The target is a DSBA oxidoreductase from Streptomyces, a member of the thioredoxin-fold family. The site spans several helices and neighbouring loops, mixing charged side chains with exposed hydrophobic ones.

Target sequence: MTMSESSPAAAAAPVLDVWCELQCPDCRTALDDLRALRARYGDRLELRLRHFPLEKHRHSFAAAQAAEEALEQEQGWAYVEAVLGRVEELDRRGEPFLIEVARELGLDAEEFDTALIDGRHILIVDADHAEGKAIGVTGTPTYVIGGERLDGGKSQEGLRERIEEIADRLLAARED

The starting antibody Fv: VH: QVQLQESGPGLVKPSQTLSLTCSFSGFSLSITSVSVGWIRQPSGKGLEWLAYIYSDGDADYNPSLKSRLTISKDTSKNQVSLKITSVTAADTAVYFCARRRHGILDYWGQGTLVTVSS VL: DIQMTQSTSSLSASVGDRVTITCRASQRVSFYLAWYQQKPGKAVKLLIYYINNLQSGVPSRFSGSGSGTDYTLTISSLQQEDFATYFCQQMYVNPTTFGQGTKLEIK

Predicted complex (target, then binder):
């Protein structure tokens, strides 16, 4: 096709923003839907982690920074899934658990420890949190796709189907 | 503008219950990104944390005082209350309320002095 | 519980001096360290959060540093209004705890 009208860079995949935090039981429950979406769409739908740490969860802010370090080491979602799958250990152990998960995934655990001690990712997490508040996020998980915000904090029922409906519409529009 | 103001009885007799109210403006406890806490300072001494209350009504208490503390909120009135039972002279202090965001106490009231004396 | 120690309870200085106030934690507190200013009869004022981030409206002569267990607050050129008591706070674990304070007095 013509390169001037159909530049691949101009046709970037639709993005699903997933506002979450790693001590949230509802975010843990959401992992099944995220896996299903990844399996269905592959690279045709970008799943993007957005940080929304909750004030009452004492390790939430540290875990968000750890997830950001894992993103820089190119294993962000693998890290998020590993931590959420063992949220009780995070609750009990805190930062030592976050470092252990990094080590189990073969990440640079010394760099993780440095990043957490120095607060390397504070500003990124704060910027996500501020943006989440500005668009009306009040809890986790919250999904944003195609300009629509979907609140998964009360119920996950029907949300994956709604996300798929929007994603399919956005993908169909790209083909035109 | 974020503002907080404490009010209390000034003077309380030993063994009675101390009741404090924090009235605030410029934010709401209906959102999960903030909480409100109580901190006290005995004369010439350091600051001691007492309690936090969160948007969902859950609370955290200083373990050393937990059995005597109750924190509560009225979100529609922008108020947080603290009760301390069975007071003694050791409870004489200036009492502050403060807004908490990501663990930091970014805005404080001016404090209210409470004296426990017979 | 994590104890926060400010080894200097009182420090004398003159306007224009560079002043350093120290705080030591009994355990690592990661980045969860804040500094506050207290003047008699006034609301406590947040100066520095997360070790080295300046709160909005706080003059740039204030700065924070440190890591692990050892933290400092620095005032690069002391002003008349800076004579106050300064506290550190850890918010890494509950109970959140404060240093006992360092009173900065006119020499």
């Amino acid at each position: 096709m013509t390169m001037s009208e159909s530049s691949p860079a101009a046709a970037a995949a639709p993005v699903l923003d997933v506002w979450c935090e790693l001590q949230c039981p509802d975010c843990r429950t959401a992992l099944d839907d995220l896996r299903a979406l990844r399996a269905r769409y592959g690279d045709r739908l970008e799943l993007r982690l957005r940080h929304f740490p909750l004030e009452k969860h004492r390790h939430s802010f540290a875990a968000a920074q750890a997830a950001e370090e894992a993103l820089e080491q190119e294993q962000g979602w693998a890290y998020v899934e590993a931590v959420l799958g063992r949220v009780e250990e995070l609750d009990r152990r805190g930062e030592p658990f976050l470092i252990e998960v990094a080590r189990e995934l073969g990440l640079d655990a010394e760099e993780f420890d440095t990043a957490l001690i120095d607060g390397r990712h504070i500003l990124i997490v704060d910027a996500d949190h501020a943006e989440g508040k500005a668009i009306g996020v009040t809890g986790t998980p919250t999904y944003v796709i195609g300009g629509e915000r979907l609140d998964g904090g009360k119920s996950q029922e029907g949300l994956r189907e709604r996300i798929e409906e929007i994603a399919d519409r956005l993908l169909a529009a790209r083909e035109d | 503008q974020v503002q907080l103001q404490e009010s209390g009885p000034g003077l309380v007799k030993p063994s009675q219950t101390l009741s404090l109210t924090c009235s605030f403006s410029g934010f709401s406890l209906s959102i999960t990104s903030v909480s409100v806490g109580w901190i006290r300072q005995p004369s010439g001494k350091g600051l001691e944390w007492l309690a936090y209350i969160y948007s969902d009504g859950d609370a955290d208490y200083n373990p050393s005082l937990k059995s005597r503390l109750t924190i509560s909120k009225d979100t529609s009135k922008n108020q947080v209350s603290l009760k301390i039972t069975s007071v003694t002279a050791a409870d004489t202090a200036v009492y502050f309320c403060a807004r908490r965001r990501h663990g930091i106490l970014d805005y404080w009231g001016q404090g209210t002095l409470v004296t426990v004396s017979s | 519980d994590i104890q926060m120690t400010q080894s200097t309870s009182s420090l004398s200085a003159s306007v224009g001096d560079r002043v350093t106030i120290t705080c030591r934690a009994s355990q690592r507190v990661s980045f969860y360290l804040a500094w506050y200013q207290q003047k008699p009869g006034k609301a406590v004022k947040l100066l520095i959060y997360y070790i080295n981030n300046l709160q909005s409206g706080v003059p740039s002569r204030f700065s924070g540093s440190g890591s692990g267990t050892d933290y400092t607050l620095t005032i690069s050129s002391l002003q008349q209004e800076d004579f106050a008591t300064y506290f550190c706070q850890q918010m890494y674990v509950n109970p959140t705890t404060f240093g006992q304070g360092t009173k900065l007095e006119i020499k």

All structures and binding effects here are computed estimates, still to be confirmed by experiment. Heavy- and light-chain residues carry the prefixes H: and L:, target residues have none, and numbering is sequential along each chain.

At the outset, the heavy chain faces the loop residues Glu55 and Lys56, along with His129. The light chain covers a helical surface that includes Phe61, Glu95, Leu116 and Ile122. Each variant is built on the incumbent, the best design so far, and compared with it.

The first variant combines L:Ser30Phe with L:Ile51Leu and ranks worse. In CDR-L1, L:Ser30 hydrogen-bonds to Glu95 and the backbone of Leu116, while L:Ile51 in CDR-L2 only grazes Ile117. Phenylalanine has no hydroxyl for those bonds, but the variant cannot be placed reliably, and neither substitution can be blamed alone.

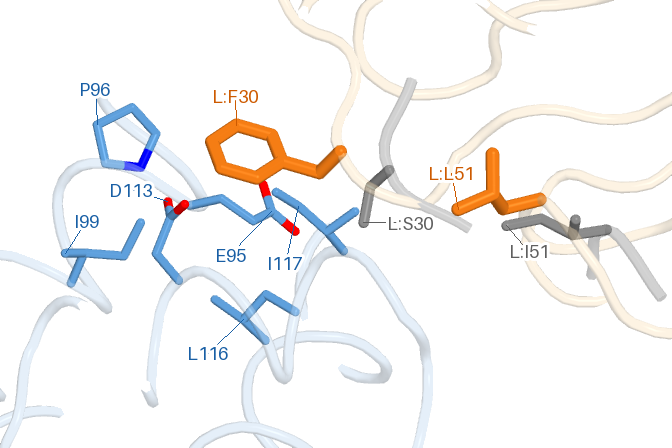
L:Ser30Phe and L:Ile51Leu near Glu95, Leu116 and Ile117, with old side chains gray, new ones orange and target residues blue. Only one of the repeated predictions is pictured each time, with dashes for its possible hydrogen bonds; the text goes by what most predictions agree on, which may be fewer bonds.

H:Asp56Tyr gives a predicted loss. This CDR-H2 aspartate lies against Lys56 and forms a salt bridge with it. Where the tyrosine would sit is uncertain, though a neutral ring presumably makes a poorer partner for the lysine's charge.

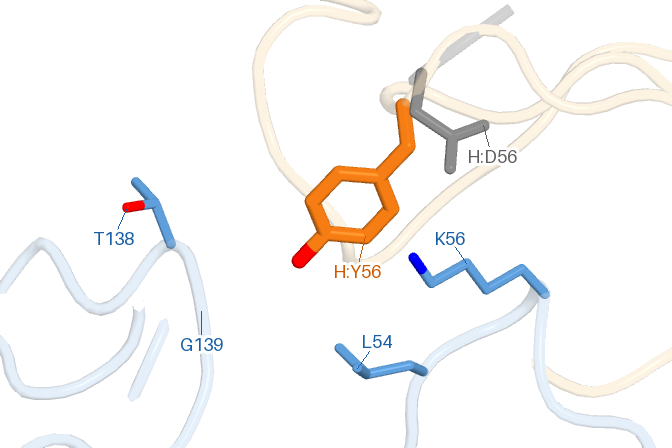
H:Asp56Tyr with Leu54, Lys56 and Thr138.

With L:Arg28Leu, the design underperforms in silico. The CDR-L1 arginine pairs with Asp113 and rests against Ile117. No dependable geometry emerges for leucine, which might preserve the hydrophobic contact but cannot supply the salt bridge.

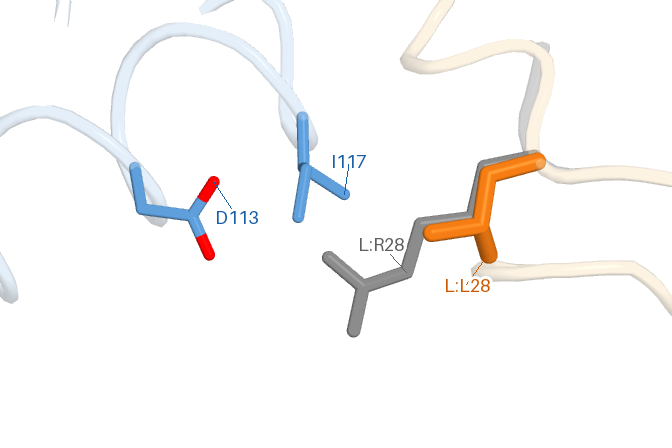
L:Arg28Leu, overlaid on the incumbent's pose, beside Asp113 and Ile117.

H:Ser33Asp ranks better and becomes the incumbent. The serine, in CDR-H1, contacts His129; aspartate keeps that contact and reaches Lys133 to form a salt bridge. Elsewhere, H:Ser35 gains a hydrogen bond to Glu55 and L:Phe31 settles against Ala62. The new charge pair, obtained with little added bulk, is the likeliest explanation.

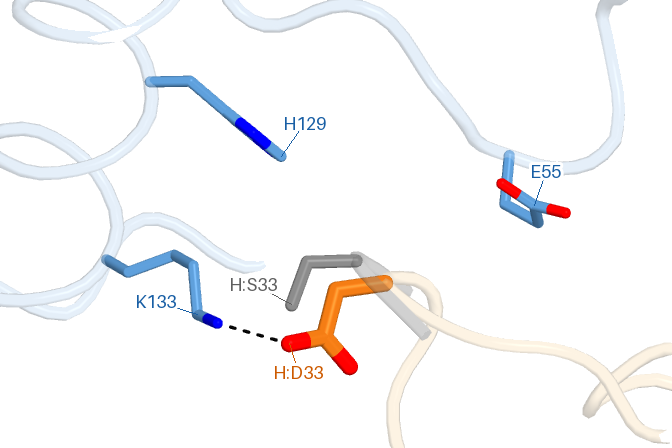
H:Ser33Asp with Glu55, His129 and Lys133.

A large predicted loss follows from H:Ser35Tyr. The small CDR-H1 serine sits against Glu55 and hydrogen-bonds to it. Tyrosine also has a hydroxyl, but carries it much farther from the backbone. Crowding is plausible, although there is no trustworthy model of the complex to show it.

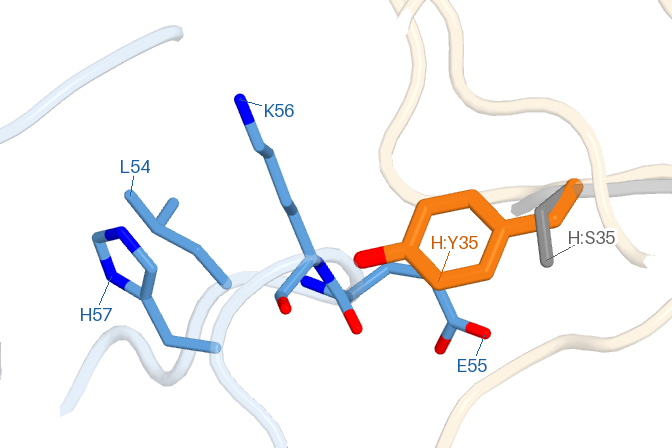
H:Ser35Tyr, superimposed on the incumbent's pose, near Leu54, Glu55, Lys56 and His57.

Together, H:Asp33Val and L:Phe31Gln rank far worse. Valine removes the charge facing Lys133, and glutamine replaces a CDR-L1 ring nestled among Phe61, Ala62, Gln65 and Ile122. Either could be costly, and with the variant's placement unresolved their shares remain unknown.

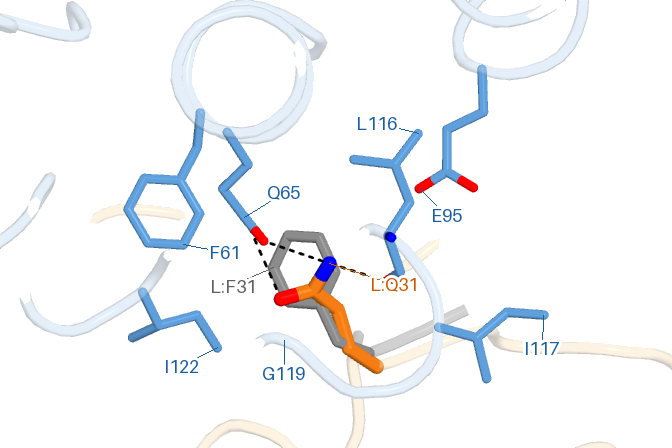
L:Phe31Gln among Phe61, Gln65, Leu116 and Ile122.

H:Asp58Gln underperforms the incumbent in silico. Like its CDR-H2 neighbour H:Asp56, this aspartate forms a salt bridge with Lys56. Glutamine's contacts cannot be assigned, but the result suggests that the lysine is better served by both carboxylates than by a carboxylate and an amide.

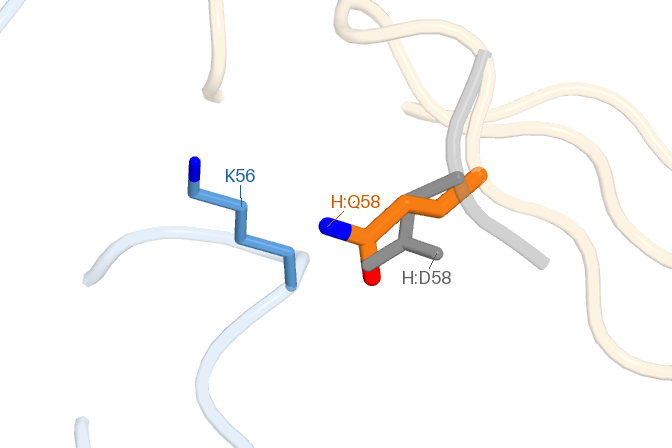
H:Asp58Gln beside Lys56.

For H:Asp33Gln, the predicted loss is large. The aspartate contacts His129 and pairs with Lys133, whereas glutamine is neutral and a methylene longer. The modelled complex is too uncertain to say whether charge or length matters more.

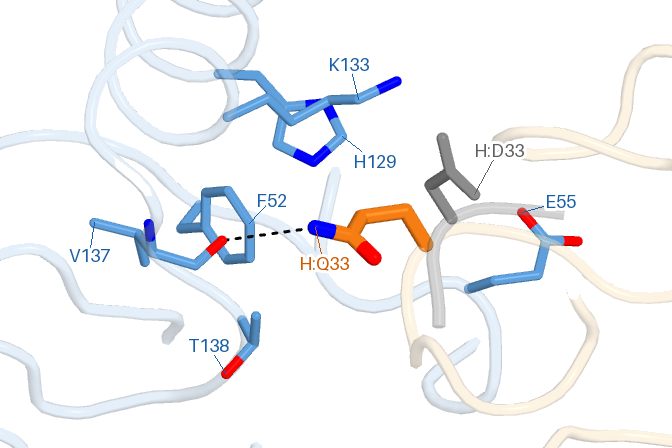
H:Asp33Gln with Glu55, His129, Lys133 and Thr138.

L:Ile51Trp ranks far worse. The isoleucine merely brushes Ile117, so losing that contact hardly explains such a drop. The indole may be too bulky for this part of CDR-L2, but without a reliable structure that is conjecture.

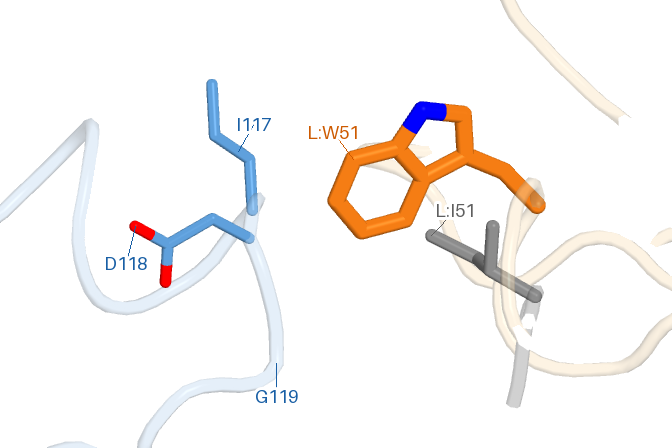
L:Ile51Trp near Ile117, Asp118 and Gly119.

The H:Asp33Asn variant underperforms by a wide margin in silico. It yields no credible pose, yet the comparison is informative: asparagine is nearly the same shape as aspartate and lacks its charge. Taken with serine and glutamine, it points to the salt bridge with Lys133 as the main value of this position.

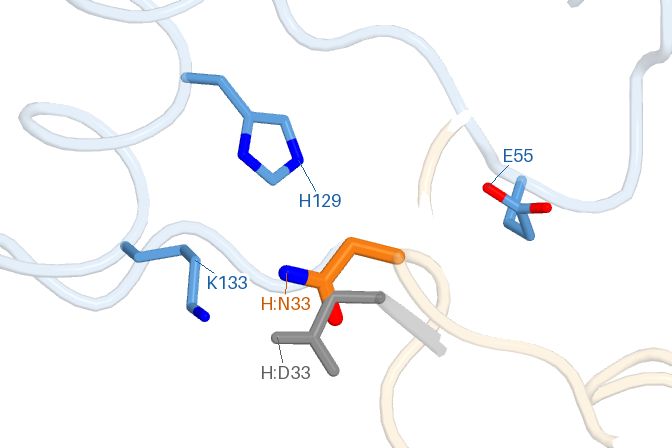
H:Asp33Asn alongside Glu55, His129 and Lys133.

Pairing H:Tyr54Leu with L:Tyr92Leu brings a large predicted loss. H:Tyr54 in CDR-H2 lies against Glu55 and Lys56, and L:Tyr92 in CDR-L3 against Glu95. Flat rings can support such long, charged side chains, and leucine may do so less well. The new contacts are unknown, and this variant does not separate the two effects.

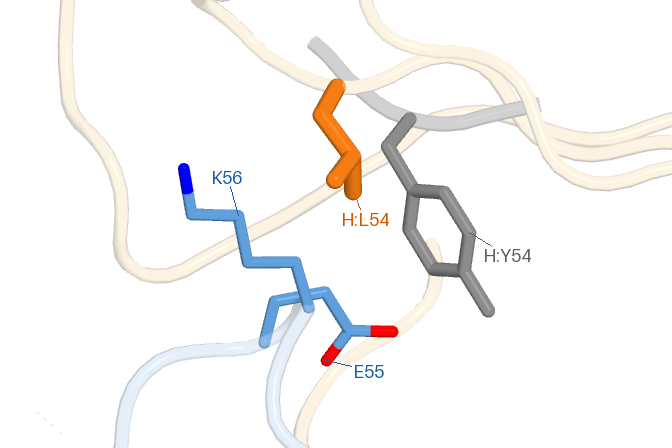
H:Tyr54Leu next to Glu55 and Lys56.

L:Met91Gly ranks far better and is carried forward. Neither methionine nor glycine makes a persistent target contact at this CDR-L3 position, so direct interactions do not explain the result. The changes appear in CDR-H3, where H:Arg101 gains a hydrogen bond to His129 and H:His102 now meets Leu54. Removing the methionine may give that loop room to settle, or glycine may allow a more suitable CDR-L3 backbone.

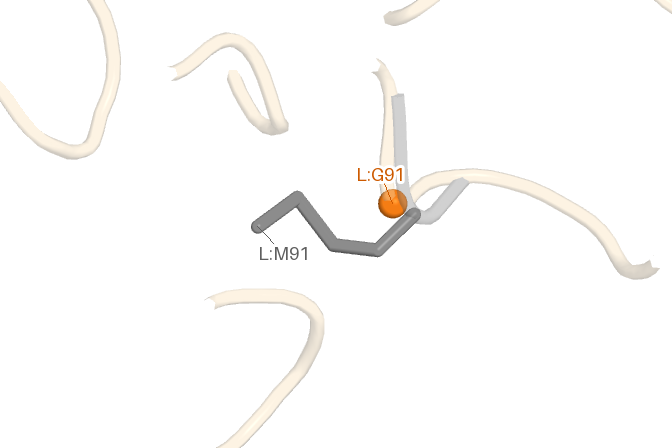
L:Met91Gly, with no target residue close enough to be drawn.

On its own, L:Tyr92Leu gives a predicted loss. In the incumbent, the tyrosine leans on Glu95 and makes a backbone hydrogen bond to Arg58; leucine only skims both. The ring therefore seems useful in itself, though the changed background prevents any firm deduction about H:Tyr54Leu.

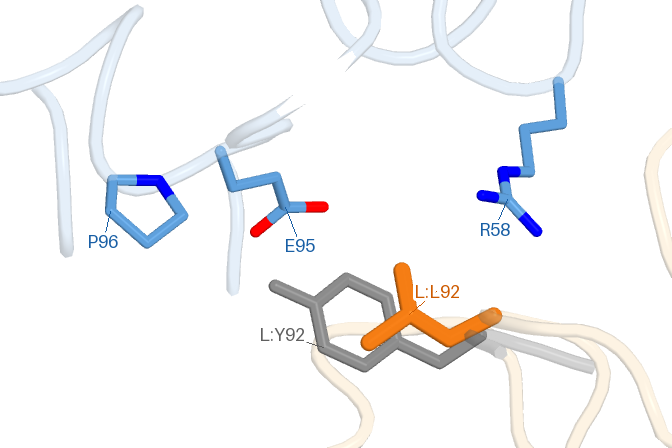
L:Tyr92Leu with Arg58, Glu95 and Pro96.

The variant carrying H:Ile31Ser and H:His102Phe outperforms the incumbent in silico, and both substitutions are kept. H:Ile31 has no stable target contact, and the serine only just reaches Lys133. In CDR-H3, phenylalanine retains histidine's contacts with Pro53, Leu54 and Phe61 and its backbone hydrogen bond to Glu55, while adding packing against Glu55. H:Arg101 loses its hydrogen bond to His129. A less polar ring plausibly suits this largely hydrophobic patch, but neither substitution is tested alone.

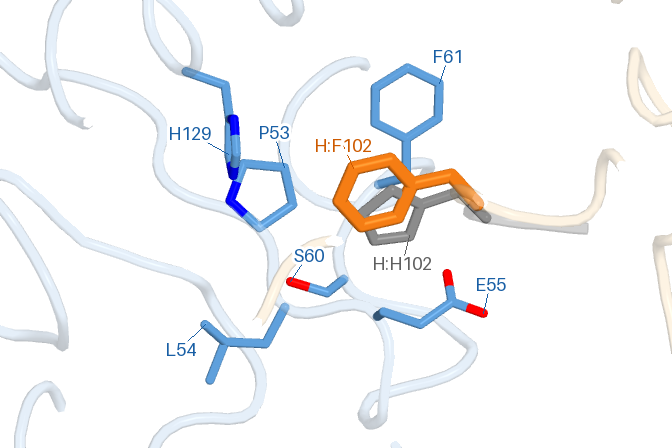
H:His102Phe among Pro53, Leu54, Glu55 and Phe61.

L:Ser30Trp produces a predicted gain and joins the incumbent. Serine's hydrogen bonds to Glu95 and the Leu116 backbone give way to an indole lying across Glu95, Pro96, Ile99 and Leu116. Its neighbours take up the polar roles: L:Tyr32 bonds to Glu95, and L:Phe31 contacts Leu116 and forms a main-chain hydrogen bond with it. These gains apparently outweigh the loss of L:Arg28's contacts with Glu95 and Ile117, and of L:Phe31's with Gly119. The earlier phenylalanine here came with L:Ile51Leu in another background, so it does not tell us whether a smaller ring could serve.

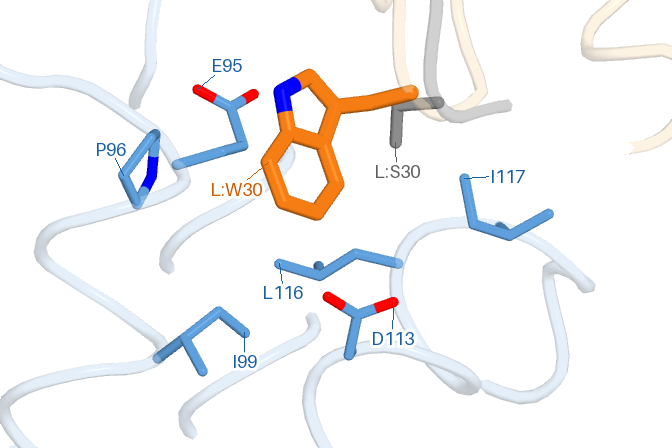
L:Ser30Trp with Glu95, Pro96, Ile99 and Leu116.

Combining H:Thr32Gly with L:Trp30Ser ranks worse, so the incumbent stands. Glycine keeps the threonine's main-chain hydrogen bond with Glu55 but gives up its packing against Leu54. Serine recovers its former hydrogen bonds, L:Arg28 returns to Glu95 and Ile117, and H:Asp33 gains packing against Lys133. However, the indole's contacts disappear, along with those that L:Phe31 and L:Tyr32 had gained. This fits a preference for tryptophan, though the glycine may share the cost.

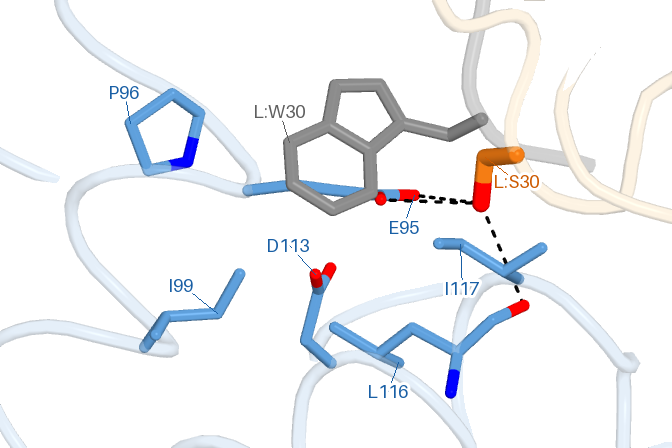
L:Trp30Ser near Glu95, Pro96, Ile99 and Leu116.

The best design overall carries H:Ile31Ser, H:Ser33Asp, H:His102Phe, L:Ser30Trp and L:Met91Gly. It ranks far better than the start, and its interface is predicted with confidence.

Its sequence: VH: QVQLQESGPGLVKPSQTLSLTCSFSGFSLSSTDVSVGWIRQPSGKGLEWLAYIYSDGDADYNPSLKSRLTISKDTSKNQVSLKITSVTAADTAVYFCARRRFGILDYWGQGTLVTVSS VL: DIQMTQSTSSLSASVGDRVTITCRASQRVWFYLAWYQQKPGKAVKLLIYYINNLQSGVPSRFSGSGSGTDYTLTISSLQQEDFATYFCQQGYVNPTTFGQGTKLEIK

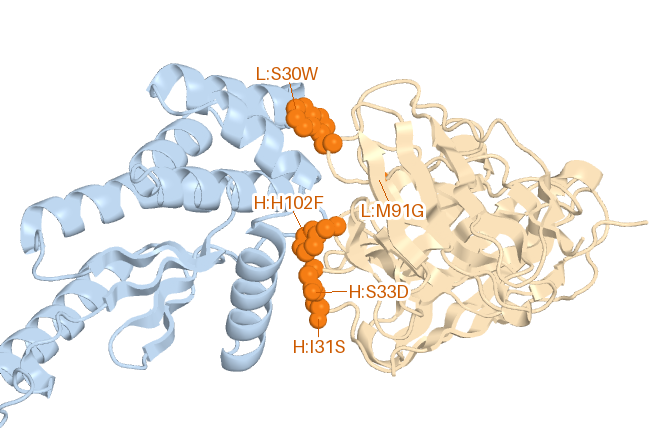
The whole final complex, with the target pale blue, the binder pale orange and side chains that differ from the start shown as orange spheres.

Against this target, the predictions favor matched charges: aspartates at H:56 and H:58 for Lys56, aspartate at H:33 for Lys133, and arginine at L:28 for Asp113. Glu55 is held by H:Arg100 and the small hydroxyl side chain of H:Ser35, while H:Arg101 pairs with Asp126 in the final model, although neither of these arginines is varied.

They also favor aromatic packing, most clearly from tryptophan at L:30 over Pro96, Ile99 and Leu116, and tyrosine at L:92 against Glu95. Phenylalanines at H:102 and L:31 around Phe61, and tyrosine at H:54, fit the pattern, but their evidence comes from paired substitutions. Behind the contact surface, glycine at L:91 is strongly preferred to methionine. The changes to avoid, on these predictions, are neutralizing the charged positions, even with similar amides, trading interface rings for leucine or glutamine, and putting large aromatics at H:35 or L:51.